Reading a nanobody interface on an SbtR-like domain

The surface this nanobody covers is mostly helical, edged by loops, and mixes nonpolar, polar and charged side chains. It belongs to an SbtR-like C-terminal domain-containing transcriptional regulator from Streptosporangiales. All structures and binding effects here are predicted by computation, not measured in a laboratory.

Target: MERGVEAAEAGLAEADPWAGLELYIRTCVGFRSGALAPVAGTIEVTDEMWRTARRATELADRLISRAREAGVLRSDATTLDVSLLMEQFSRPAPGTPGPEDQHVTQRLLVIALDGLRAPGTSELPGEPPNLEWY

Starting nanobody: QVQLQESGGGLVQAGGSLRLSCAASGRTSRIDAVGWFRQAPGKEREFVAAIDWRGGSTNYADSVKGRFTISRDNAKNTVYLQMNSLKPEDTAVYYCAAPRLFASGVAKEYWGQGTQVTVSS

Backbone model:
Amino acid sequence: MERGVEAAEAGLAEADPWAGLELYIRTCVGFRSGALAPVAGTIEVTDEMWRTARRATELADRLISRAREAGVLRSDATTLDVSLLMEQFSRPAPGTPGPEDQHVTQRLLVIALDGLRAPGTSELPGEPPNLEWY
Amino acid sequence: QVQLQESGGGLVQAGGSLRLSCAASGRTSRIDAVGWFRQAPGKEREFVAAIDWRGGSTNYADSVKGRFTISRDNAKNTVYLQMNSLKPEDTAVYYCAAPRLFASGVAKEYWGQGTQVTVSS
């Protein structure tokens, strides 16, 4: 949770909106590719968890809005699109990730970042993901 | 989408007990925790207790430790708050809430509509 806030703050400190967004995405994916995946079926439930999650959401929205308004992020991508995309890179792998897993992750991440960059090549199908679905 | 519905509120004498329920429906596999919050008139909403949706670990505000117990019935997708030794200062609207946490730490928060608890002296 706090790592997501720190990553978003670092991204917002970047003057270039795309560089800031890219730093945010790479940093968040990097957290999740480490060997210390959360223990399945448990989380630490505290009153701070709610405040930290709200802050992370606010900062992520600022990063996305800044990049869209600057015309560097495709106009049809939303904060939730980006968050869901990052989840795909954060799925746990069996065992400890090897060097080949990191290599593949980096290649796929570049492809994903290129796909987010304005202008998009293909129209995204349907409406953006809705927070109420999740 | 997830819907949360509180029940079990009411009027009770000081020293008495109530059990609140929070029934979750919809895509409940997407929530990570359920918490109870309360808001007394003229005060900020405050944390009461929370339970991990899957693992069952719990946490309580200091003001309710030893008096309140949070629990979960997995089969019914329901979280309970057993409130014993109630005091007039426990009077509030009680809300249940559930976060859905994304990889980035971003969350969607689901909230119930609230249930009134009134403790008379």

Residues are numbered sequentially along each chain, not by an antibody scheme. Every replacement is in the binder, and each variant is compared with the best design so far, initially the starting nanobody.

What happens to binding when the binder carries Arg27→Met in CDR1? The starting design cannot be placed reliably on the target, so Arg27 has no known partner.

Result: Binding probably improves, and Met27 is kept. It makes no consistent contact with the target, so the contacts do not explain the gain.

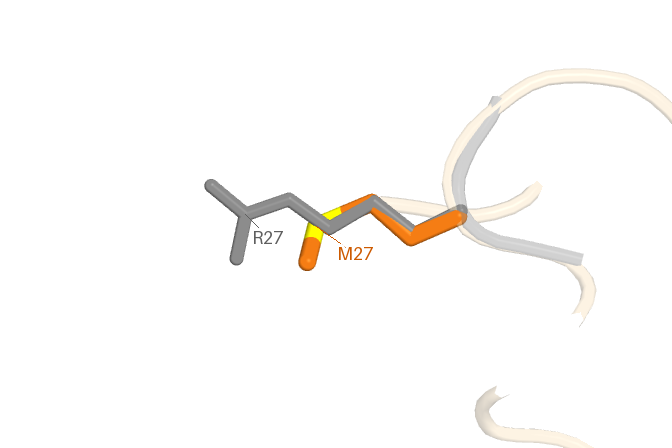
Arg27→Met, with the old binder laid onto the new pose and no target residue near enough to draw; close-ups show old side chains gray, new ones orange and target residues blue. Only one of the repeated predictions is pictured each time, with dashes for its possible hydrogen bonds; the discussion ignores those that don't recur across predictions.

Are Ser104→Gly and Gly105→Glu in CDR3 likely to hurt the interaction? Ser104 rests against target Tyr24, Ser83 and Met86, hydrogen-bonding to Ser83 and, through its backbone, to Tyr24. Gly105 grazes target Ala53, Ala56 and Thr57.

Result: Yes, they likely hurt it, and both are dropped. The binder's placement becomes uncertain. Losing the serine hydroxyl or crowding the helix with glutamate could each be responsible.

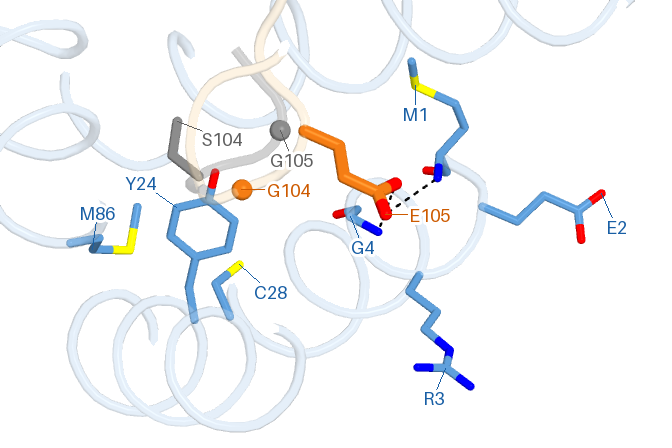
Ser104→Gly and Gly105→Glu, with target residues including Tyr24, Cys28 and Met86.

Is the Ala107→Gly variant worth pursuing for binding? The backbone of this CDR3 alanine hydrogen-bonds to target Thr57.

Result: No, it is predicted to bind worse, and Ala107 stays. No reliable pose emerges. Glycine can make the same backbone bond, so its flexibility may be the difficulty in this version of the loop.

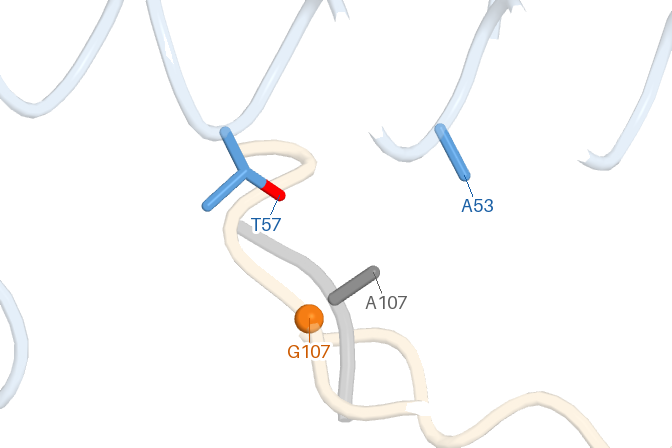
Ala107→Gly beside target Ala53 and Thr57.

How would binding shift if CDR3 took on Pro99→Ile and Leu101→Val? Pro99 lies against target Trp50, and Leu101 against target Met1.

Result: It would probably strengthen greatly, and both replacements are carried forward. Ile99 reaches target Met49 as well as Trp50, while Val101 stays on Met1. Binder Phe102 gains contact with target Glu87, and binder Asn59 leaves target Thr46. Fuller coverage of the nonpolar patch is a plausible reason, though this variant cannot divide the credit.

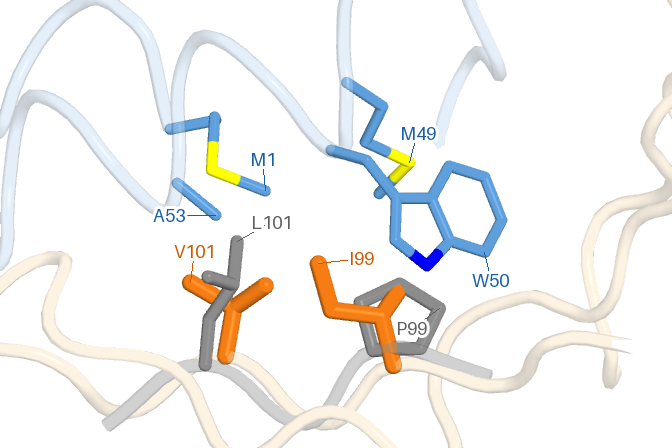
Pro99→Ile and Leu101→Val near target Met1, Met49 and Trp50.

Do Asp52→Asn and Gly55→Asn in CDR2 improve or worsen binding? Asp52 touches target Ile43 and Val45 and hydrogen-bonds to the Ile43 backbone. Gly55 forms a backbone-to-backbone hydrogen bond with target Gly41.

Result: They are predicted to worsen it, and neither is kept. Asn52 bonds to the target backbone at Gly41 and Ile43 but no longer nestles against Ile43, and Asn55 bonds to the Gly41 backbone. Hydrogen bonding survives, so the cost may lie in looser packing or in losing a glycine suited to the turn.

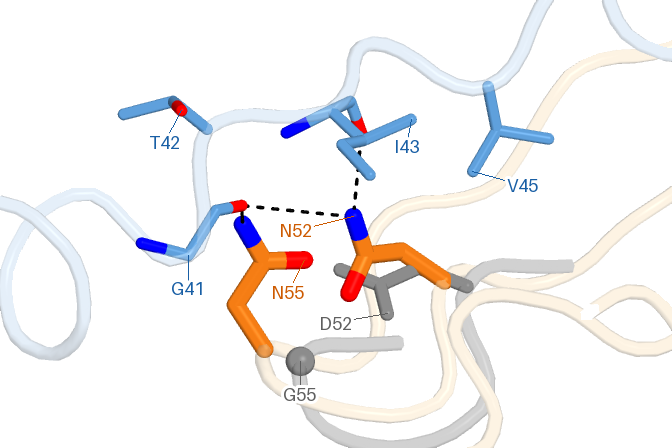
Asp52→Asn and Gly55→Asn along target Gly41, Ile43 and Val45.

Which is predicted to bind more tightly, a variant with Asn59→His and Ile99→Glu or the best design so far? Asn59, in CDR2, hydrogen-bonds to the backbone of target Val45, and Ile99 covers target Met49 and Trp50.

Result: The best design so far leads by a wide predicted margin, and it stays. His59 touches target Val45, Thr46 and Asp47 without that hydrogen bond, and Glu99 retains only Trp50. Binder Ala107 also loses its bond to target Thr57. A charge on the nonpolar patch is probably costly, although either replacement could contribute.

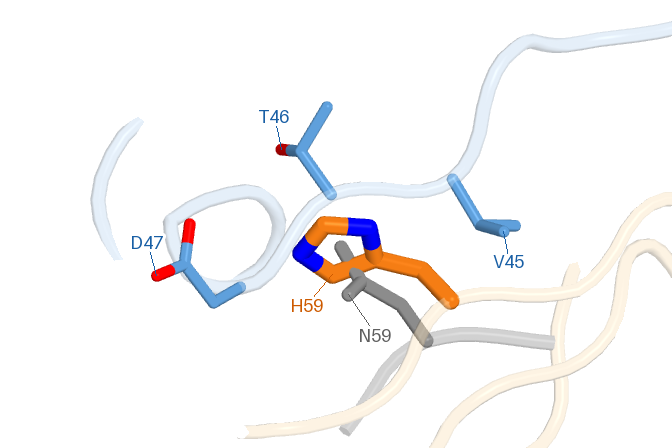
Asn59→His beside target Val45, Thr46 and Asp47.

What happens to binding with Asp52→Ser in CDR2 and Glu109→Asn in CDR3? Asp52 holds the target's Ile43 and Val45 loop. Glu109 leans on target Trp50 and Arg54, forming a salt bridge with the arginine.

Result: Binding probably deteriorates, so both are discarded. Ser52 only brushes the loop, and Asn109 hydrogen-bonds to target Trp50 but cannot form the salt bridge. Binder Ser57 and Asn59 gain contacts with target Val45, which apparently do not make up for the shorter, neutral side chains.

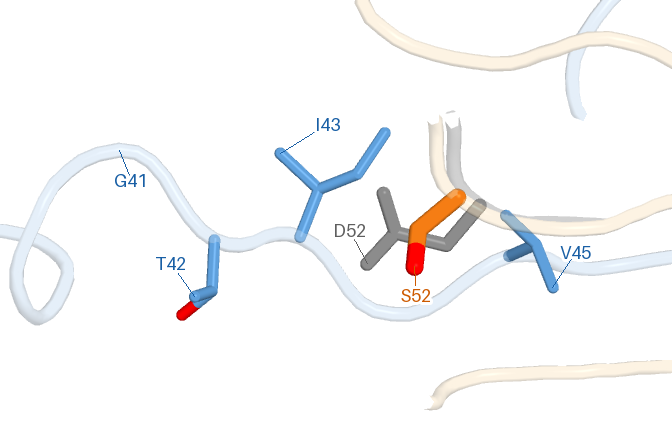
Asp52→Ser near target Ile43 and Val45.

Would Ile99→Pro and Arg100→Met in CDR3 hurt the interaction? Ile99 spans target Met49 and Trp50, while Arg100 only skims target Glu87 and Tyr134.

Result: Yes, they likely hurt it badly, and neither is adopted. Met100 and binder Gln1 settle against target Tyr134, but Pro99 loses Met49. The reduced coverage and the missing positive charge are both possible causes.

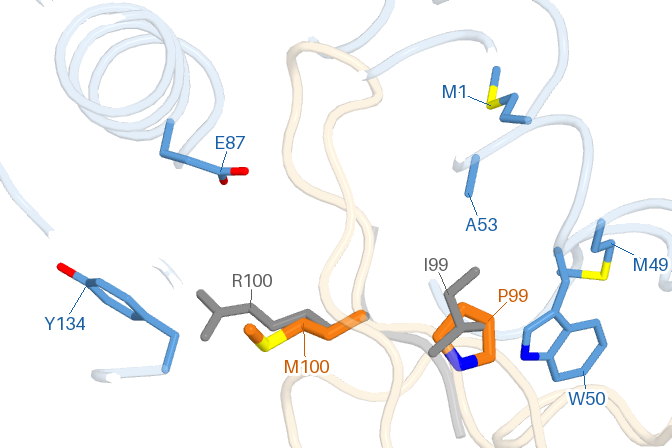
Ile99→Pro and Arg100→Met with target Met49, Trp50, Glu87 and Tyr134.

Is a variant combining Gly35→Ala in CDR1 with Ala107→Gly worth pursuing? Gly35 hardly reaches target Trp50. Ala107 now rests on target Ala53 and bonds to Thr57 through its backbone.

Result: Yes, it is predicted to bind better, and it becomes the best design so far. Ala35 and the binder's framework Trp111 both press against target Trp50. Gly107 just grazes target Ala53, Thr57 and Leu131, and binder Glu109 loses its packing against target Arg54. The added methyl at 35 may fill a gap beside the tryptophan. Gly107 alone was unfavorable in an earlier design, so it may be merely tolerated here or may help in its new setting.

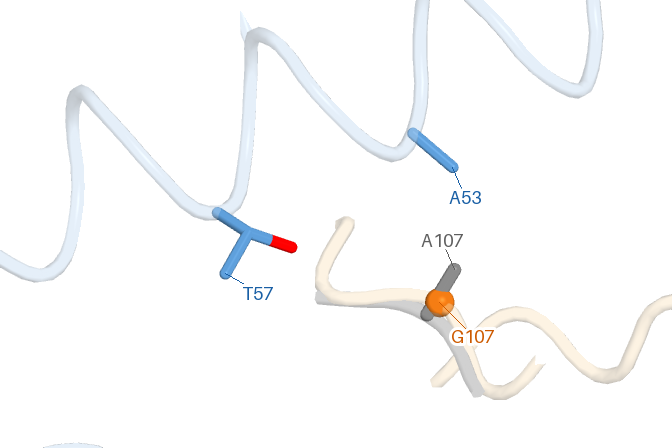
Ala107→Gly next to target Ala53 and Thr57.

How would binding shift with Arg100→Val alone? The arginine has only glancing contact with target Glu87 and Tyr134.

Result: It would likely weaken sharply, and Arg100 stays. Val100 skims only Tyr134, while binder Ser104 loses contact with target Met86 and binder Lys108 with target Tyr134. Arginine may support the shape of CDR3 or complement the acidic target, roles that its sparse contacts would hide.

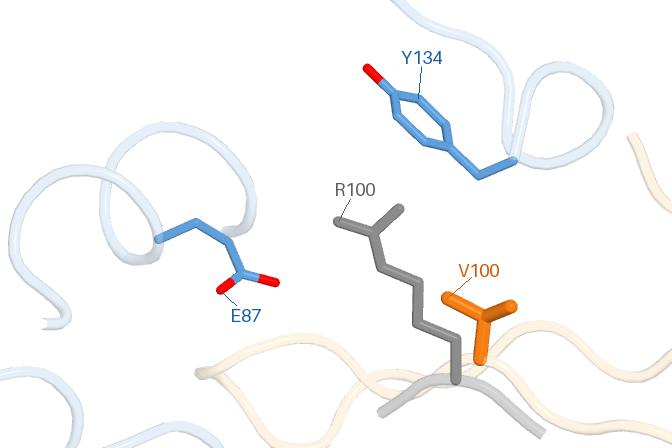
Arg100→Val with target Glu87 and Tyr134.

Does Ile99→Pro on its own improve or worsen binding? Ile99 still sits against target Met49 and Trp50.

Result: It worsens predicted binding greatly and is rejected. The binder no longer has a dependable pose. This isolates the value of isoleucine over proline, which probably covers less of the patch and constrains the backbone differently.

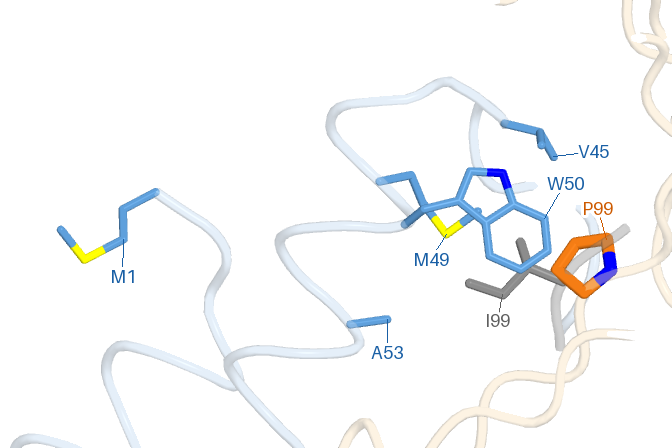
Ile99→Pro near target Met49, Trp50 and Ala53.

Which is expected to bind more tightly, the Lys108→Phe variant or the best design so far? This CDR3 lysine lies along target Leu131 and Tyr134 and forms a salt bridge with Glu132.

Result: The prediction favors the best design so far, which keeps Lys108. Phe108 contacts target Leu80, Ser83 and Leu131 but gives up Glu132 and Tyr134. Contacts shift elsewhere too, with binder Asn59 losing its bond to the target's Val45 backbone. Lysine probably suits this spot because it offers both a nonpolar stem and a charged tip.

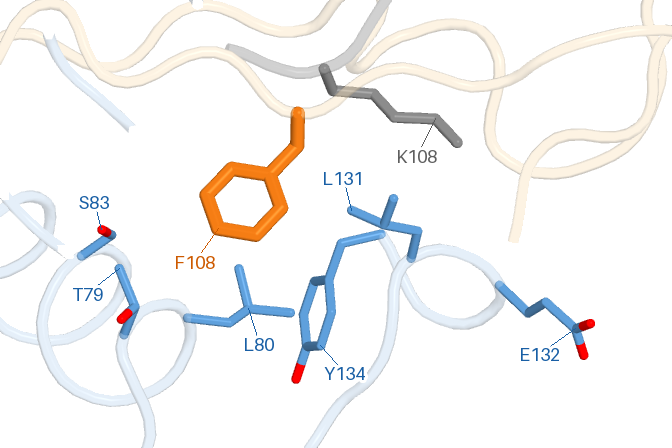
Lys108→Phe among target Leu80, Ser83, Leu131, Glu132 and Tyr134.

What happens to binding with Ile51→Leu in CDR2 and Ala98→Asp in CDR3? Ile51 lightly touches target Val45, and Ala98 lightly touches target Trp50.

Result: Binding probably deteriorates severely, and both are dropped. Leu51 has no lasting target contact, and Asp98 remains marginal to Trp50. Binder Met27 gains target Trp133, but binder Ala33, Phe102 and Ser104 lose interactions with target Met49, Leu131 and Tyr24, respectively. Such scattered losses suggest disturbed loop support, perhaps from a charge at the base of CDR3.

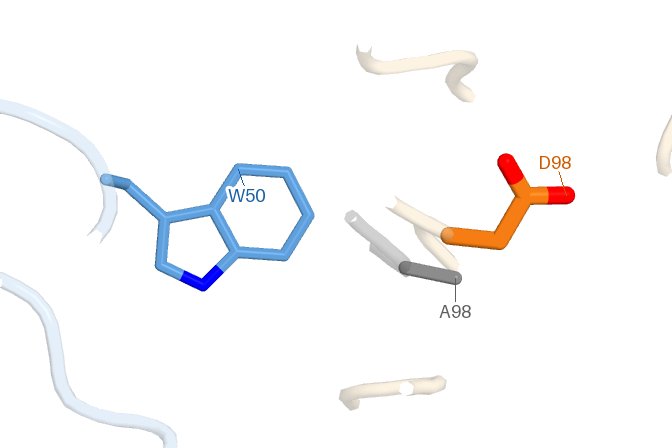
Ala98→Asp beside target Trp50.

Are Gly107→Ile and Glu109→Trp in CDR3 likely to hurt the interaction? Gly107 grazes target Ala53, Thr57 and Leu131, while Glu109 touches target Trp50 and pairs with Arg54.

Result: Yes, they likely do great harm, and neither is kept. The binder cannot be placed with confidence. Both add bulk and tryptophan rules out the salt bridge, so crowding and lost charge pairing are plausible causes.

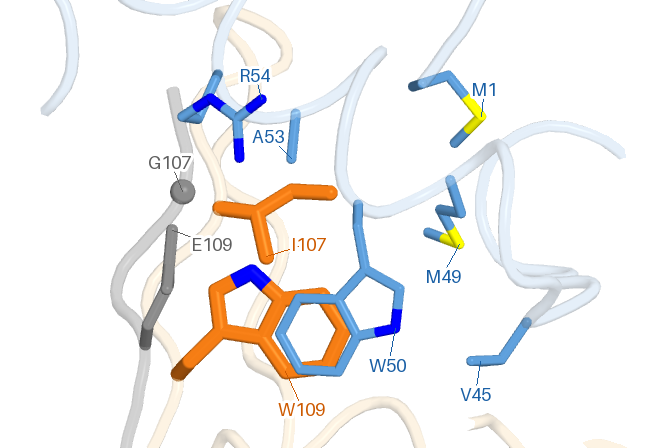
Gly107→Ile and Glu109→Trp with target residues including Trp50, Ala53 and Arg54.

Is the Val101→Leu variant worth pursuing? Val101, in CDR3, rests against target Met1.

Result: No, it is predicted to bind far worse, and Val101 stays. Leu101 still touches Met1, but binder Ser104 loses its backbone bond to target Tyr24 and its packing against Ser83 and Met86. The shorter, beta-branched valine probably helps seat the loop a few residues further on.

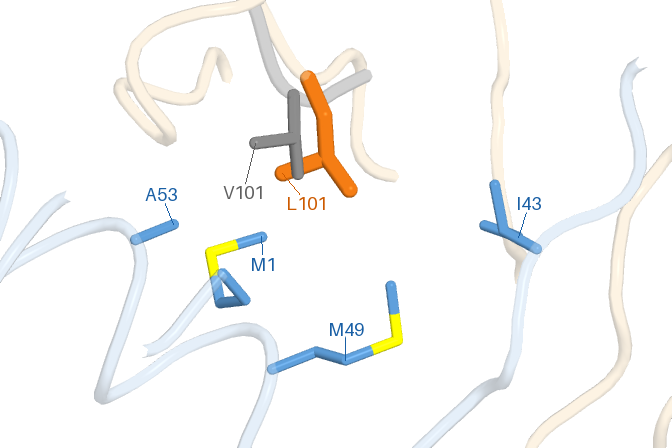
Val101→Leu near target Met1, Ile43, Met49 and Ala53.

The best design overall carries Arg27→Met, Gly35→Ala, Pro99→Ile, Leu101→Val and Ala107→Gly. It has a confidently modelled interface and is predicted to bind far better than the start.

Final nanobody: QVQLQESGGGLVQAGGSLRLSCAASGMTSRIDAVAWFRQAPGKEREFVAAIDWRGGSTNYADSVKGRFTISRDNAKNTVYLQMNSLKPEDTAVYYCAAIRVFASGVGKEYWGQGTQVTVSS

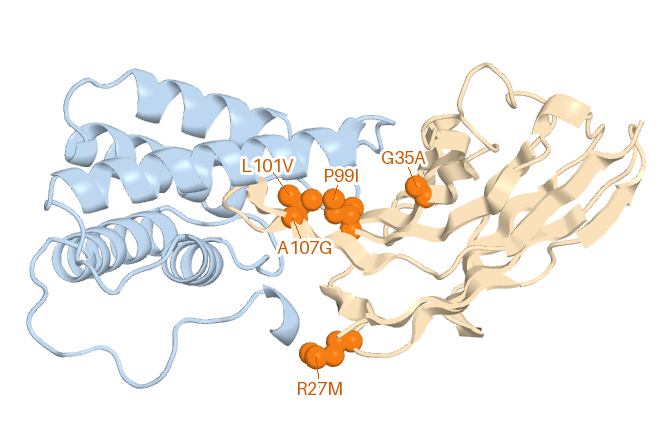
The final complex, with the target pale blue, the binder pale orange and the side chains that differ from the start as orange spheres.

The predictions favor a nonpolar cradle for target Trp50 and Met49, built from binder Ala33, Ala35, Phe37, Ala97, Ile99 and Trp111. Within CDR3, they favor isoleucine at 99, valine at 101 and arginine at 100, each supported by a single replacement. Binder Phe102 supplies an aromatic ring against target Leu84, Glu87 and Leu131, and the small, polar Ser104 hydrogen-bonds to target Tyr24 and Ser83.

Around this core, the modelled interface pairs opposite charges: binder Lys108 with target Glu132, binder Glu109 with target Arg54, and binder Arg30 with target Glu87. Binder Asn59 hydrogen-bonds to the target's Val45 backbone, and binder Tyr110 lies against target Tyr134.

The predictions disfavor proline at binder position 99, valine at 100, leucine at 101 and phenylalanine at 108. More tentatively, since these came in pairs, they disfavor acids at 98 and 99, bulk at 105, 107 and 109, and replacing Asp52 or Ser104.